# Changes to a nanobody against a thioredoxin

The target was the thiol reductase thioredoxin from Flavobacteriales.

Target sequence: MFVEANADDLKTKIEEHQKVMVQYGATWCGNCKITKPKFKRFSREHEDILFIYVDAEKYPESRQLANVSNLPTFASFKNGKLVEEAQGNKIETIEQVLNAIASN

Starting nanobody, numbered sequentially along the chain: QVQLVESGGGLVQAGGTLKLSCAASGSSIIDYLMAWYRQAPGKQRELVASIKSDGTTNYADSVKGRFTISKDNAENTLYLRMNSLKPEDTAVYYCKAERWRGNRLVEYWGQGTQVTVSS

Modelled complex:
């Protein structure tokens, strides 16, 4: 399932869902626009994972849940805890972070 | 480059009031998100209050109604007025300035000022 955050509530989302996958981005971020459709495509392959796009400028409390020093940043959460994070615009970056929480 | 220096901390009785200041130098803070954080002994640093460049404020639930964040762009200074202080407000209070440069988040921190609230 893919959603775009409309509130600064990522902490609630990671408490409500066992597995959460996040793309941090911003409307002015060109690389974020490139990675967003790739990120959304992975959500269709992983029905047990909540995929959330979070605007890191609009939602600073949600940003604090990971180490977001550059955009895009990808982060994965399991049982309310950060498991993996990485920055980059390659599909392999998304896969690295996703695979840290995906079922084997 | 921004340098931040906090002042106004001290020892105060419960129920009392303090006003913290954060003087900025090196650059104007007008386009920055400014914030106060605090860290009590043995605890993680936590957000207390923030104010965006457009004036929008946000407060931690534990301080809502008691604390007021403000900034004065002409004086290049961030403030935190703390009313109805409680012993649990005892902490080192830090000033932060942040903004985005391209895709990169740039943060500056002050060295902190101690607030101690006695019962």
């Amino acid at each position: 399932m893919f959603v775009e955050a409309n509130a600064d509530d990522l902490k609630t989302k990671i408490e409500e869902h066992q597995k959460v996958m996040v793309q941090y981005g911003a409307t002015w971020c060109g690389n974020c626009k490139i990675t967003k459709p790739k990120f959304k495509r992975f959500s269709r392959e992983h029905e047990d994972i909540l995929f959330i796009y979070v605007d890191a400028e609009k939602y600073p409390e949600s940003r604090q849940l990971a180490n977001v020093s550059n955009l895009p940043t990808f982060a994965s959460f399991k049982n309310g805890k950060l498991v993996e994070e990485a920055q980059g615009n390659k599909i392999e970056t998304i896969e690295q972070v996703l695979n840290a929480i995906a079922s084997n | 480059q921004v340098q931040l220096v906090e002042s106004g901390g001290g020892l105060v009785q419960a129920g009392g009031t303090l006003k913290l200041s954060c003087a900025a130098s090196g650059s104007s803070i007008i386009d920055y998100l400014m914030a106060w954080y605090r860290q009590a002994p043995g605890k993680q640093r936590e957000l207390v209050a923030s104010i965006k460049s457009d004036g929008t404020t946000n407060y931690a639930d534990s301080v809502k109604g008691r604390f007021t964040i403000s900034k004065d762009n002409a004086e290049n200074t961030l403030y935190l007025r703390m009313n109805s202080l409680k012993p649990e407000d005892t902490a080192v209070y830090y000033c932060k300035a942040e903004r985005w440069r391209g895709n990169r988040l740039v943060e500056y921190w002050g060295q902190g000022t101690q607030v101690t609230v006695s019962s």

All structures and all effects on binding described here were computed, not measured.

## L33D

The first candidate, L33D in CDR1, was predicted to bind more tightly than the starting nanobody. Neither leucine nor aspartate made a lasting contact with the target, but binder framework residue Y37 gained a hydrogen bond to target E61, so the benefit may have been indirect. This candidate became the parent sequence.

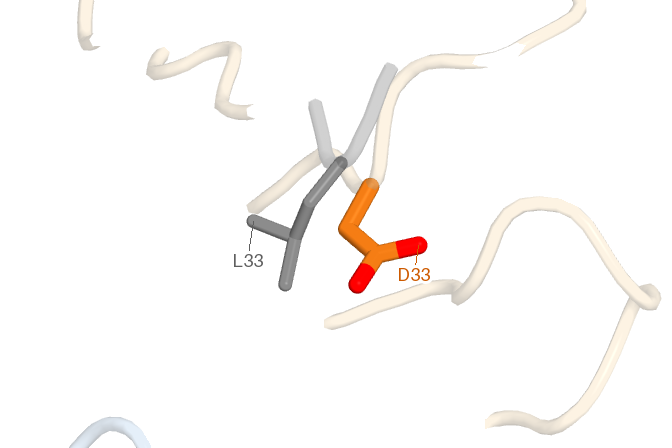
L33D is shown with the old side chain gray and the new one orange; target residues, blue in close-ups, are too distant to appear here. Each close-up shows one of several predicted models, with close polar atoms joined by dashes; the text follows the consensus of the predictions, so the two can differ.

## E98Q

With E98Q in CDR3, the candidate scored far below the parent sequence. Binder E98 had formed a salt bridge with target R63, and with glutamine the nanobody could not be placed reliably. Glutamine is similar in size but neutral, which suggested that the charge mattered in this setting.

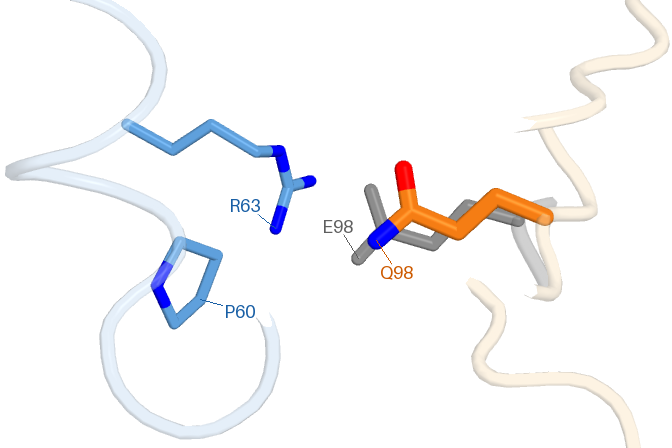
E98Q is shown beside target P60 and R63.

## W100F

The CDR3 change W100F was expected to give a weaker binder. Tryptophan had rested against target W28, A56, E57, R63 and L71, and phenylalanine kept all of these except R63. The smaller ring probably filled the site less completely.

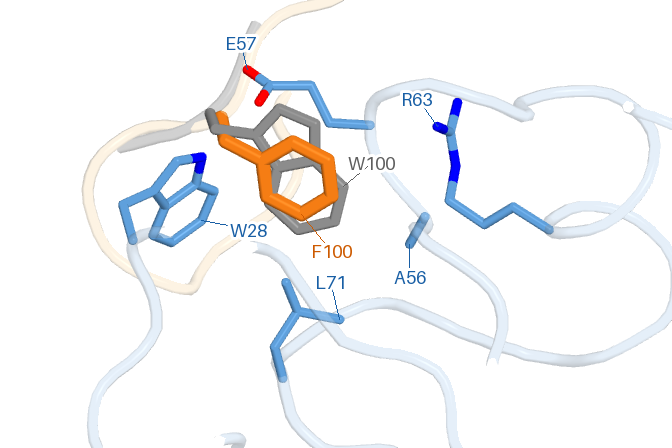
W100F is shown among target W28, A56, E57, R63 and L71.

## L105M

L105M, also in CDR3, was predicted to be highly damaging. Leucine had packed against target R63 and S69 while its backbone hydrogen-bonded to that of S69. Methionine yielded no dependable model of the complex. Although also hydrophobic, its flexible, unbranched chain may have been a poor substitute for leucine's shape.

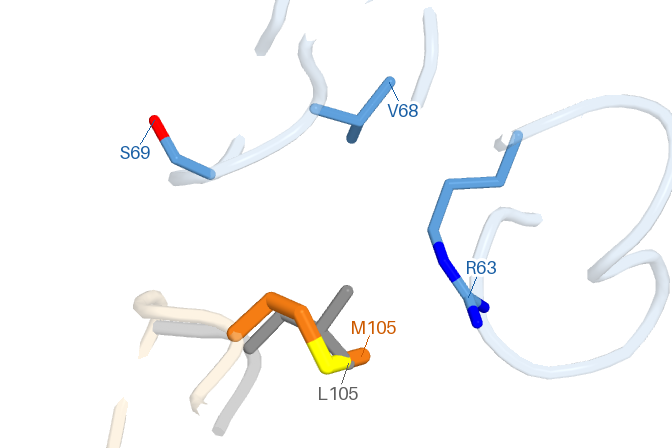
L105M is shown with target R63, V68 and S69.

## N103L

The modelled interface deteriorated with N103L in CDR3. The backbone hydrogen bond to target L71 survived, but packing shifted from L71 to target C29, and binder K52 gained a hydrogen bond to the backbone of target E57. These new contacts apparently did not make up for losing asparagine, and the parent sequence still carried only L33D.

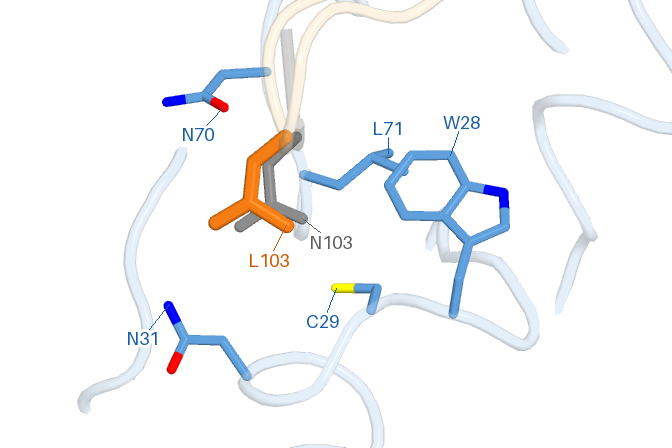
N103L is shown near target W28, C29, N31, N70 and L71.

## A35F/E98Q/W100F

A candidate combining A35F in CDR1 with E98Q and W100F in CDR3 was expected to be a much stronger binder. Where alanine had made no steady contact, F35 packed against target P60 and Q64. Binder Q98 replaced the salt bridge with hydrogen bonds to target R63 and Q64, and F100 reached every residue that tryptophan had, including R63.

Elsewhere, binder D33 formed a salt bridge with target R63, binder S50 hydrogen-bonded to target E61, and binder K52 met target P60. The bond from binder Y37 to E61 disappeared, as did the close approach of two positive charges, binder K96 and target R63.

E98Q and W100F had each been unfavorable alone, so their effects evidently depended on their neighbors. Perhaps D33 took over the pairing with R63 and made a neutral residue acceptable at position 98. All three changes were carried into the new parent sequence.

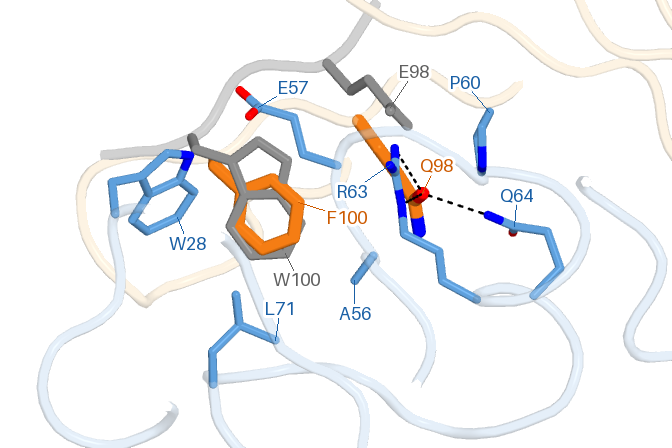
W100F and E98Q are shown with target W28, A56, E57, P60, R63, Q64 and L71.

## F35A/K52Y/T56S

F35A in CDR1, together with K52Y and T56S in CDR2, scored far below the new parent sequence. Alanine gave up the packing on target P60 and Q64. Binder Y52 stayed against P60 but exchanged lysine's hydrogen bond to the backbone of target K58 for packing and a hydrogen bond with target E61. Binder position 56 had no stable contact in either form.

Binder N58 gained a hydrogen bond to E61, while binder L47 and S50 lost their contacts with it and binder Y37 lost a bond to Q64. Removal of the ring was a plausible cause, though this candidate could not separate the changes.

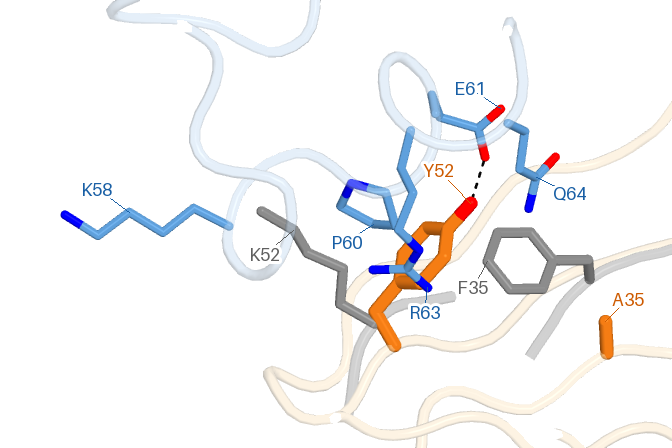
K52Y and F35A are shown with target K58, P60, E61, R63 and Q64.

## D33N/Y59G/L105Y

The candidate D33N/Y59G/L105Y, with a change in each CDR, was predicted to bind far more weakly. In the parent sequence, D33 had paired with target R63, Y59 had only grazed target E61, and L105 had lain against target R63, V68 and S69. No reliable complex emerged. Lost charge, added backbone flexibility or extra bulk could each have contributed.

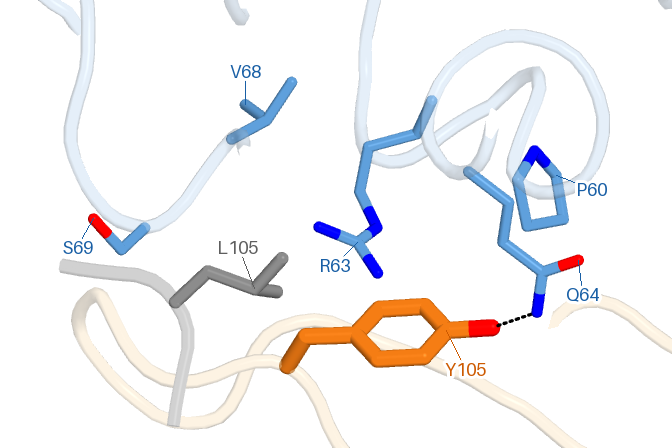
L105Y is shown with target P60, R63, Q64, V68 and S69.

## L105S

On its own, L105S was predicted to be severely damaging. The nanobody's position on the target became uncertain. Serine could in principle keep the backbone hydrogen bond to target S69, but it was probably too small and polar to replace leucine's packing on target R63, V68 and S69.

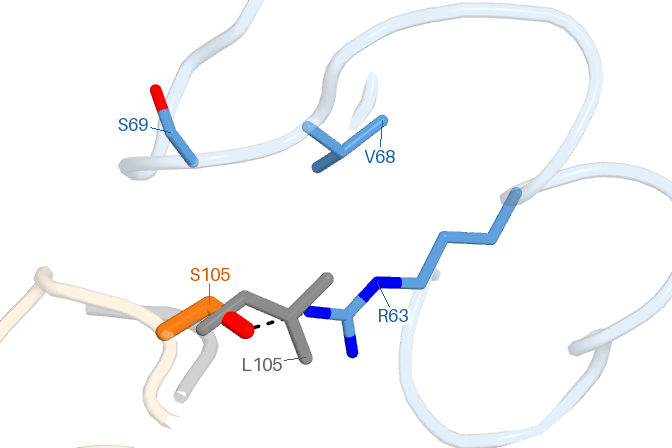
L105S is shown beside target R63, V68 and S69.

## G102M

The CDR3 change G102M scored far below the parent sequence. Glycine had merely brushed target W28, and that contact did little to explain why methionine gave no trustworthy model. Glycine permits backbone angles that other residues disfavor, so the loop's shape may have depended on it.

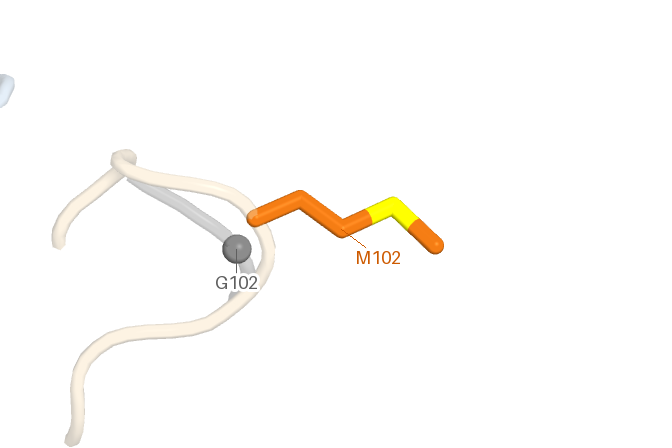
G102M is shown with no target residue near enough to be drawn.

## D33G

A much weaker binder was expected from D33G. The change removed the carboxylate that had paired with target R63, and no convincing bound arrangement remained. This fitted an important role for the salt bridge, although glycine may also have loosened CDR1.

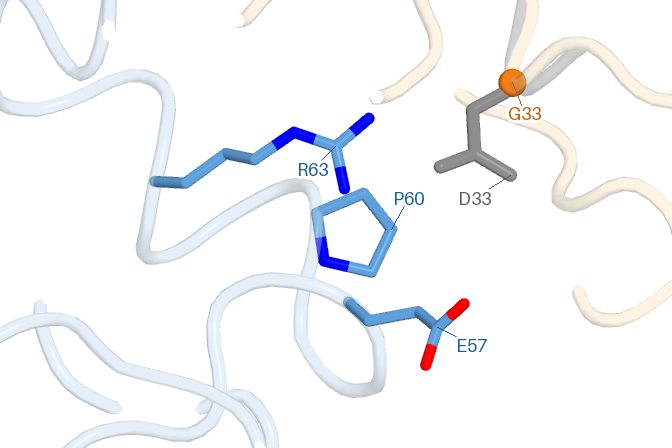
D33G, laid onto the parent sequence's pose, is shown with target E57, P60 and R63.

## K96R

K96R, at the base of CDR3, was predicted to be very damaging. Lysine had hydrogen-bonded to target Q64, whereas the arginine candidate could not be positioned with confidence. Because the charge was unchanged, the larger guanidinium group may have fitted poorly.

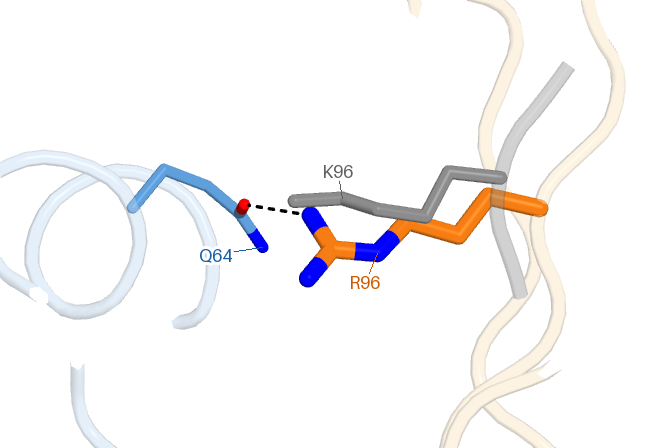
K96R is shown next to target Q64.

## D33E

With D33E, the modelled interface deteriorated sharply. Glutamate kept the salt bridge with target R63 and added packing on target P60, while binder N58 gained a hydrogen bond to target E61. These contacts did not explain the loss, though the longer side chain may have made the ion pair less comfortably.

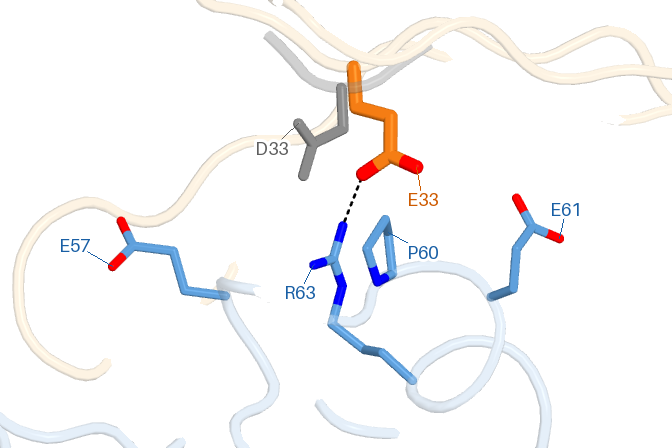
D33E is shown with target E57, P60, E61 and R63.

## F35A/K52Y/Q98E

The combination F35A/K52Y/Q98E was predicted to bind much more weakly. Binder E98 regained its salt bridge with target R63 and kept a hydrogen bond to target Q64, but A35 lost the packing on target P60 and Q64. As before, binder Y52 and N58 engaged target E61, while binder Y37, L47 and S50 lost contacts. The repeated pattern pointed toward the shared F35A/K52Y pair.

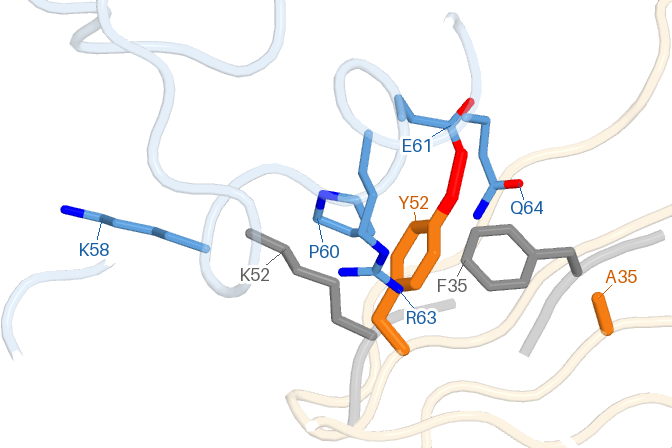
K52Y and F35A are shown near target K58, P60, E61, R63 and Q64.

## L105Y

Tested alone, L105Y scored far below the parent sequence. No reliable placement was found, perhaps because the ring was too bulky for leucine's site against target R63, V68 and S69. With methionine and serine also disfavored, the site appeared selective for leucine's size and shape.

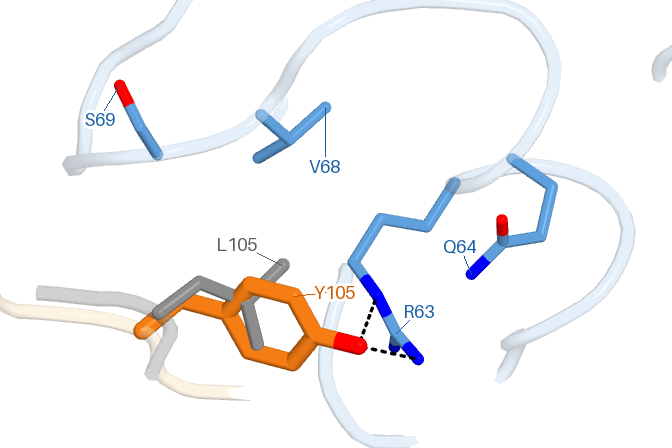
L105Y is shown beside target R63, Q64, V68 and S69.

## D33I/S50N/Q98W

D33I/S50N/Q98W was expected to be a far weaker binder. It altered the nanobody's salt bridge from D33 to target R63, its hydrogen bond from S50 to target E61, and those from Q98 to target R63 and Q64. The complex was too uncertain to interpret, but hydrophobic residues at positions 33 and 98 probably suited this polar network badly.

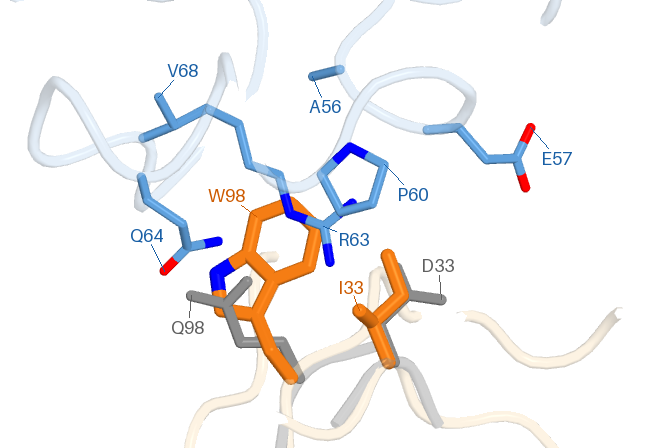
Q98W and D33I, laid onto the parent sequence's pose, are shown with target A56, E57, P60, R63, Q64 and V68.

## K52Y

The candidate with only K52Y was predicted to bind more weakly. Tyrosine again traded the bond to the backbone of target K58 for contacts with target E61, to which binder N58 also bonded. Meanwhile, binder F35, Y37 and L47 lost contacts with target P60, Q64 and E61, respectively, as though the ring had displaced its neighbors. The loss was smaller than in the combinations containing F35A, hinting that F35 mattered too.

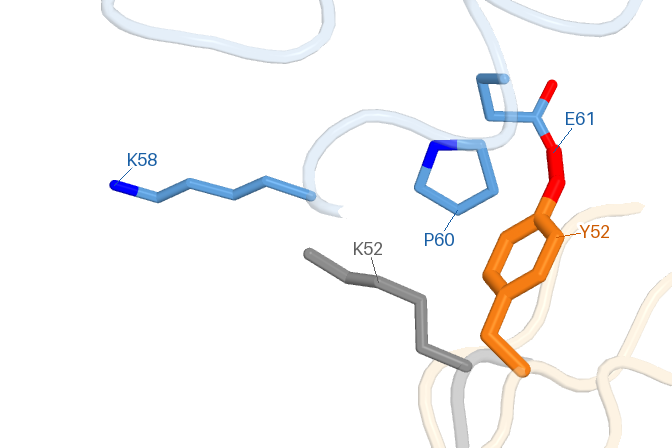
K52Y is shown with target K58, P60 and E61.

## Y59D

The modelled interface improved with Y59D in CDR2. Tyrosine had only skimmed target E61 and aspartate made no persistent contact, but the adjacent binder residue N58 gained a hydrogen bond to E61. That bond had also appeared in lower-scoring candidates, so it was at most a partial explanation. Y59D joined the parent sequence.

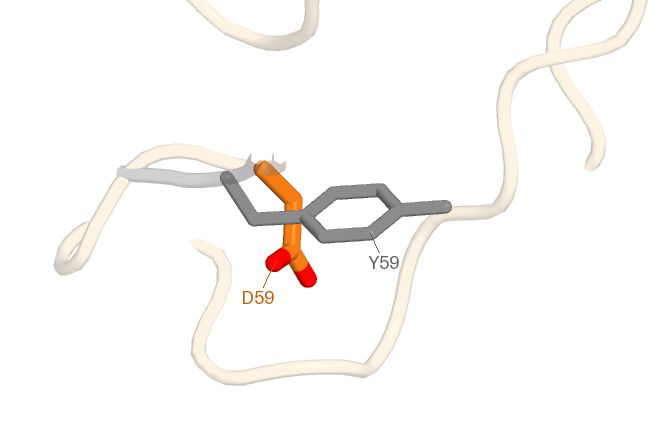
Y59D is shown with no target residue close enough to appear.

## G102F

G102F was predicted to be strongly damaging and was not kept. In place of glycine's faint contact with target W28, there was no dependable model of the complex. As with methionine, the CDR3 loop may have been unable to accommodate a large side chain here.

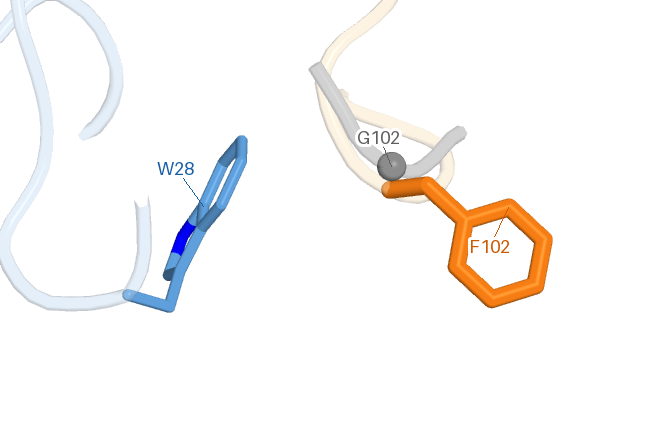
G102F is shown beside target W28.

## L33D/A35F/Y59D/E98Q/W100F

The best design carried these five changes. Its interface was modelled with confidence, and it was predicted to bind far more tightly than the starting nanobody.

Final sequence: QVQLVESGGGLVQAGGTLKLSCAASGSSIIDYDMFWYRQAPGKQRELVASIKSDGTTNDADSVKGRFTISKDNAENTLYLRMNSLKPEDTAVYYCKAQRFRGNRLVEYWGQGTQVTVSS

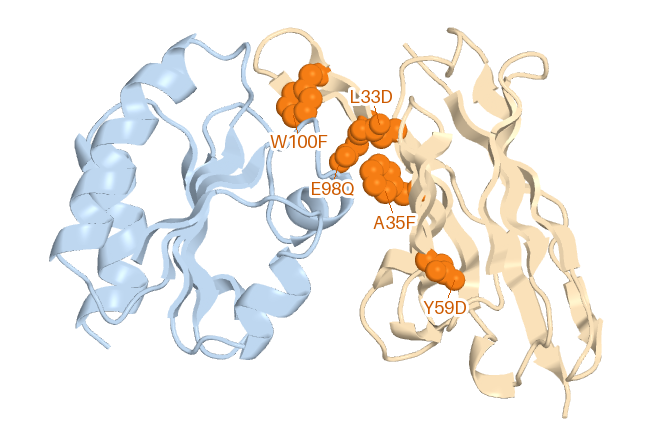
The final complex is shown with the target pale blue, the binder pale orange and the side chains that differ from the start as orange spheres.

The predictions favored a binder that surrounded target R63 and Q64 with closely fitted polar partners: a short, acidic D33 for the salt bridge, with Q98, K96 and Y37 supplying hydrogen bonds. They also favored aromatic packing from binder F35 on target P60 and Q64, and from binder F100 on target W28, A56, E57, R63 and L71. Q98 and F100 were favored only as a set with F35.

Along CDR3, binder N103 and L105 paired their backbones with target L71 and S69, and R104 made a backbone hydrogen bond with target N70. Binder L47, S50 and N58 held target E61, K52 lay against target P60, and aspartate was preferred to tyrosine at binder position 59 despite making no steady contact.

By these predictions, the changes to avoid were replacing L105 or D33, placing a large residue at G102, and introducing tyrosine at 52 or leucine at 103. Even D33E, K96R and L105M were strongly disfavored, suggesting that this target required the length and shape of a side chain to match as well as its charge or hydrophobicity.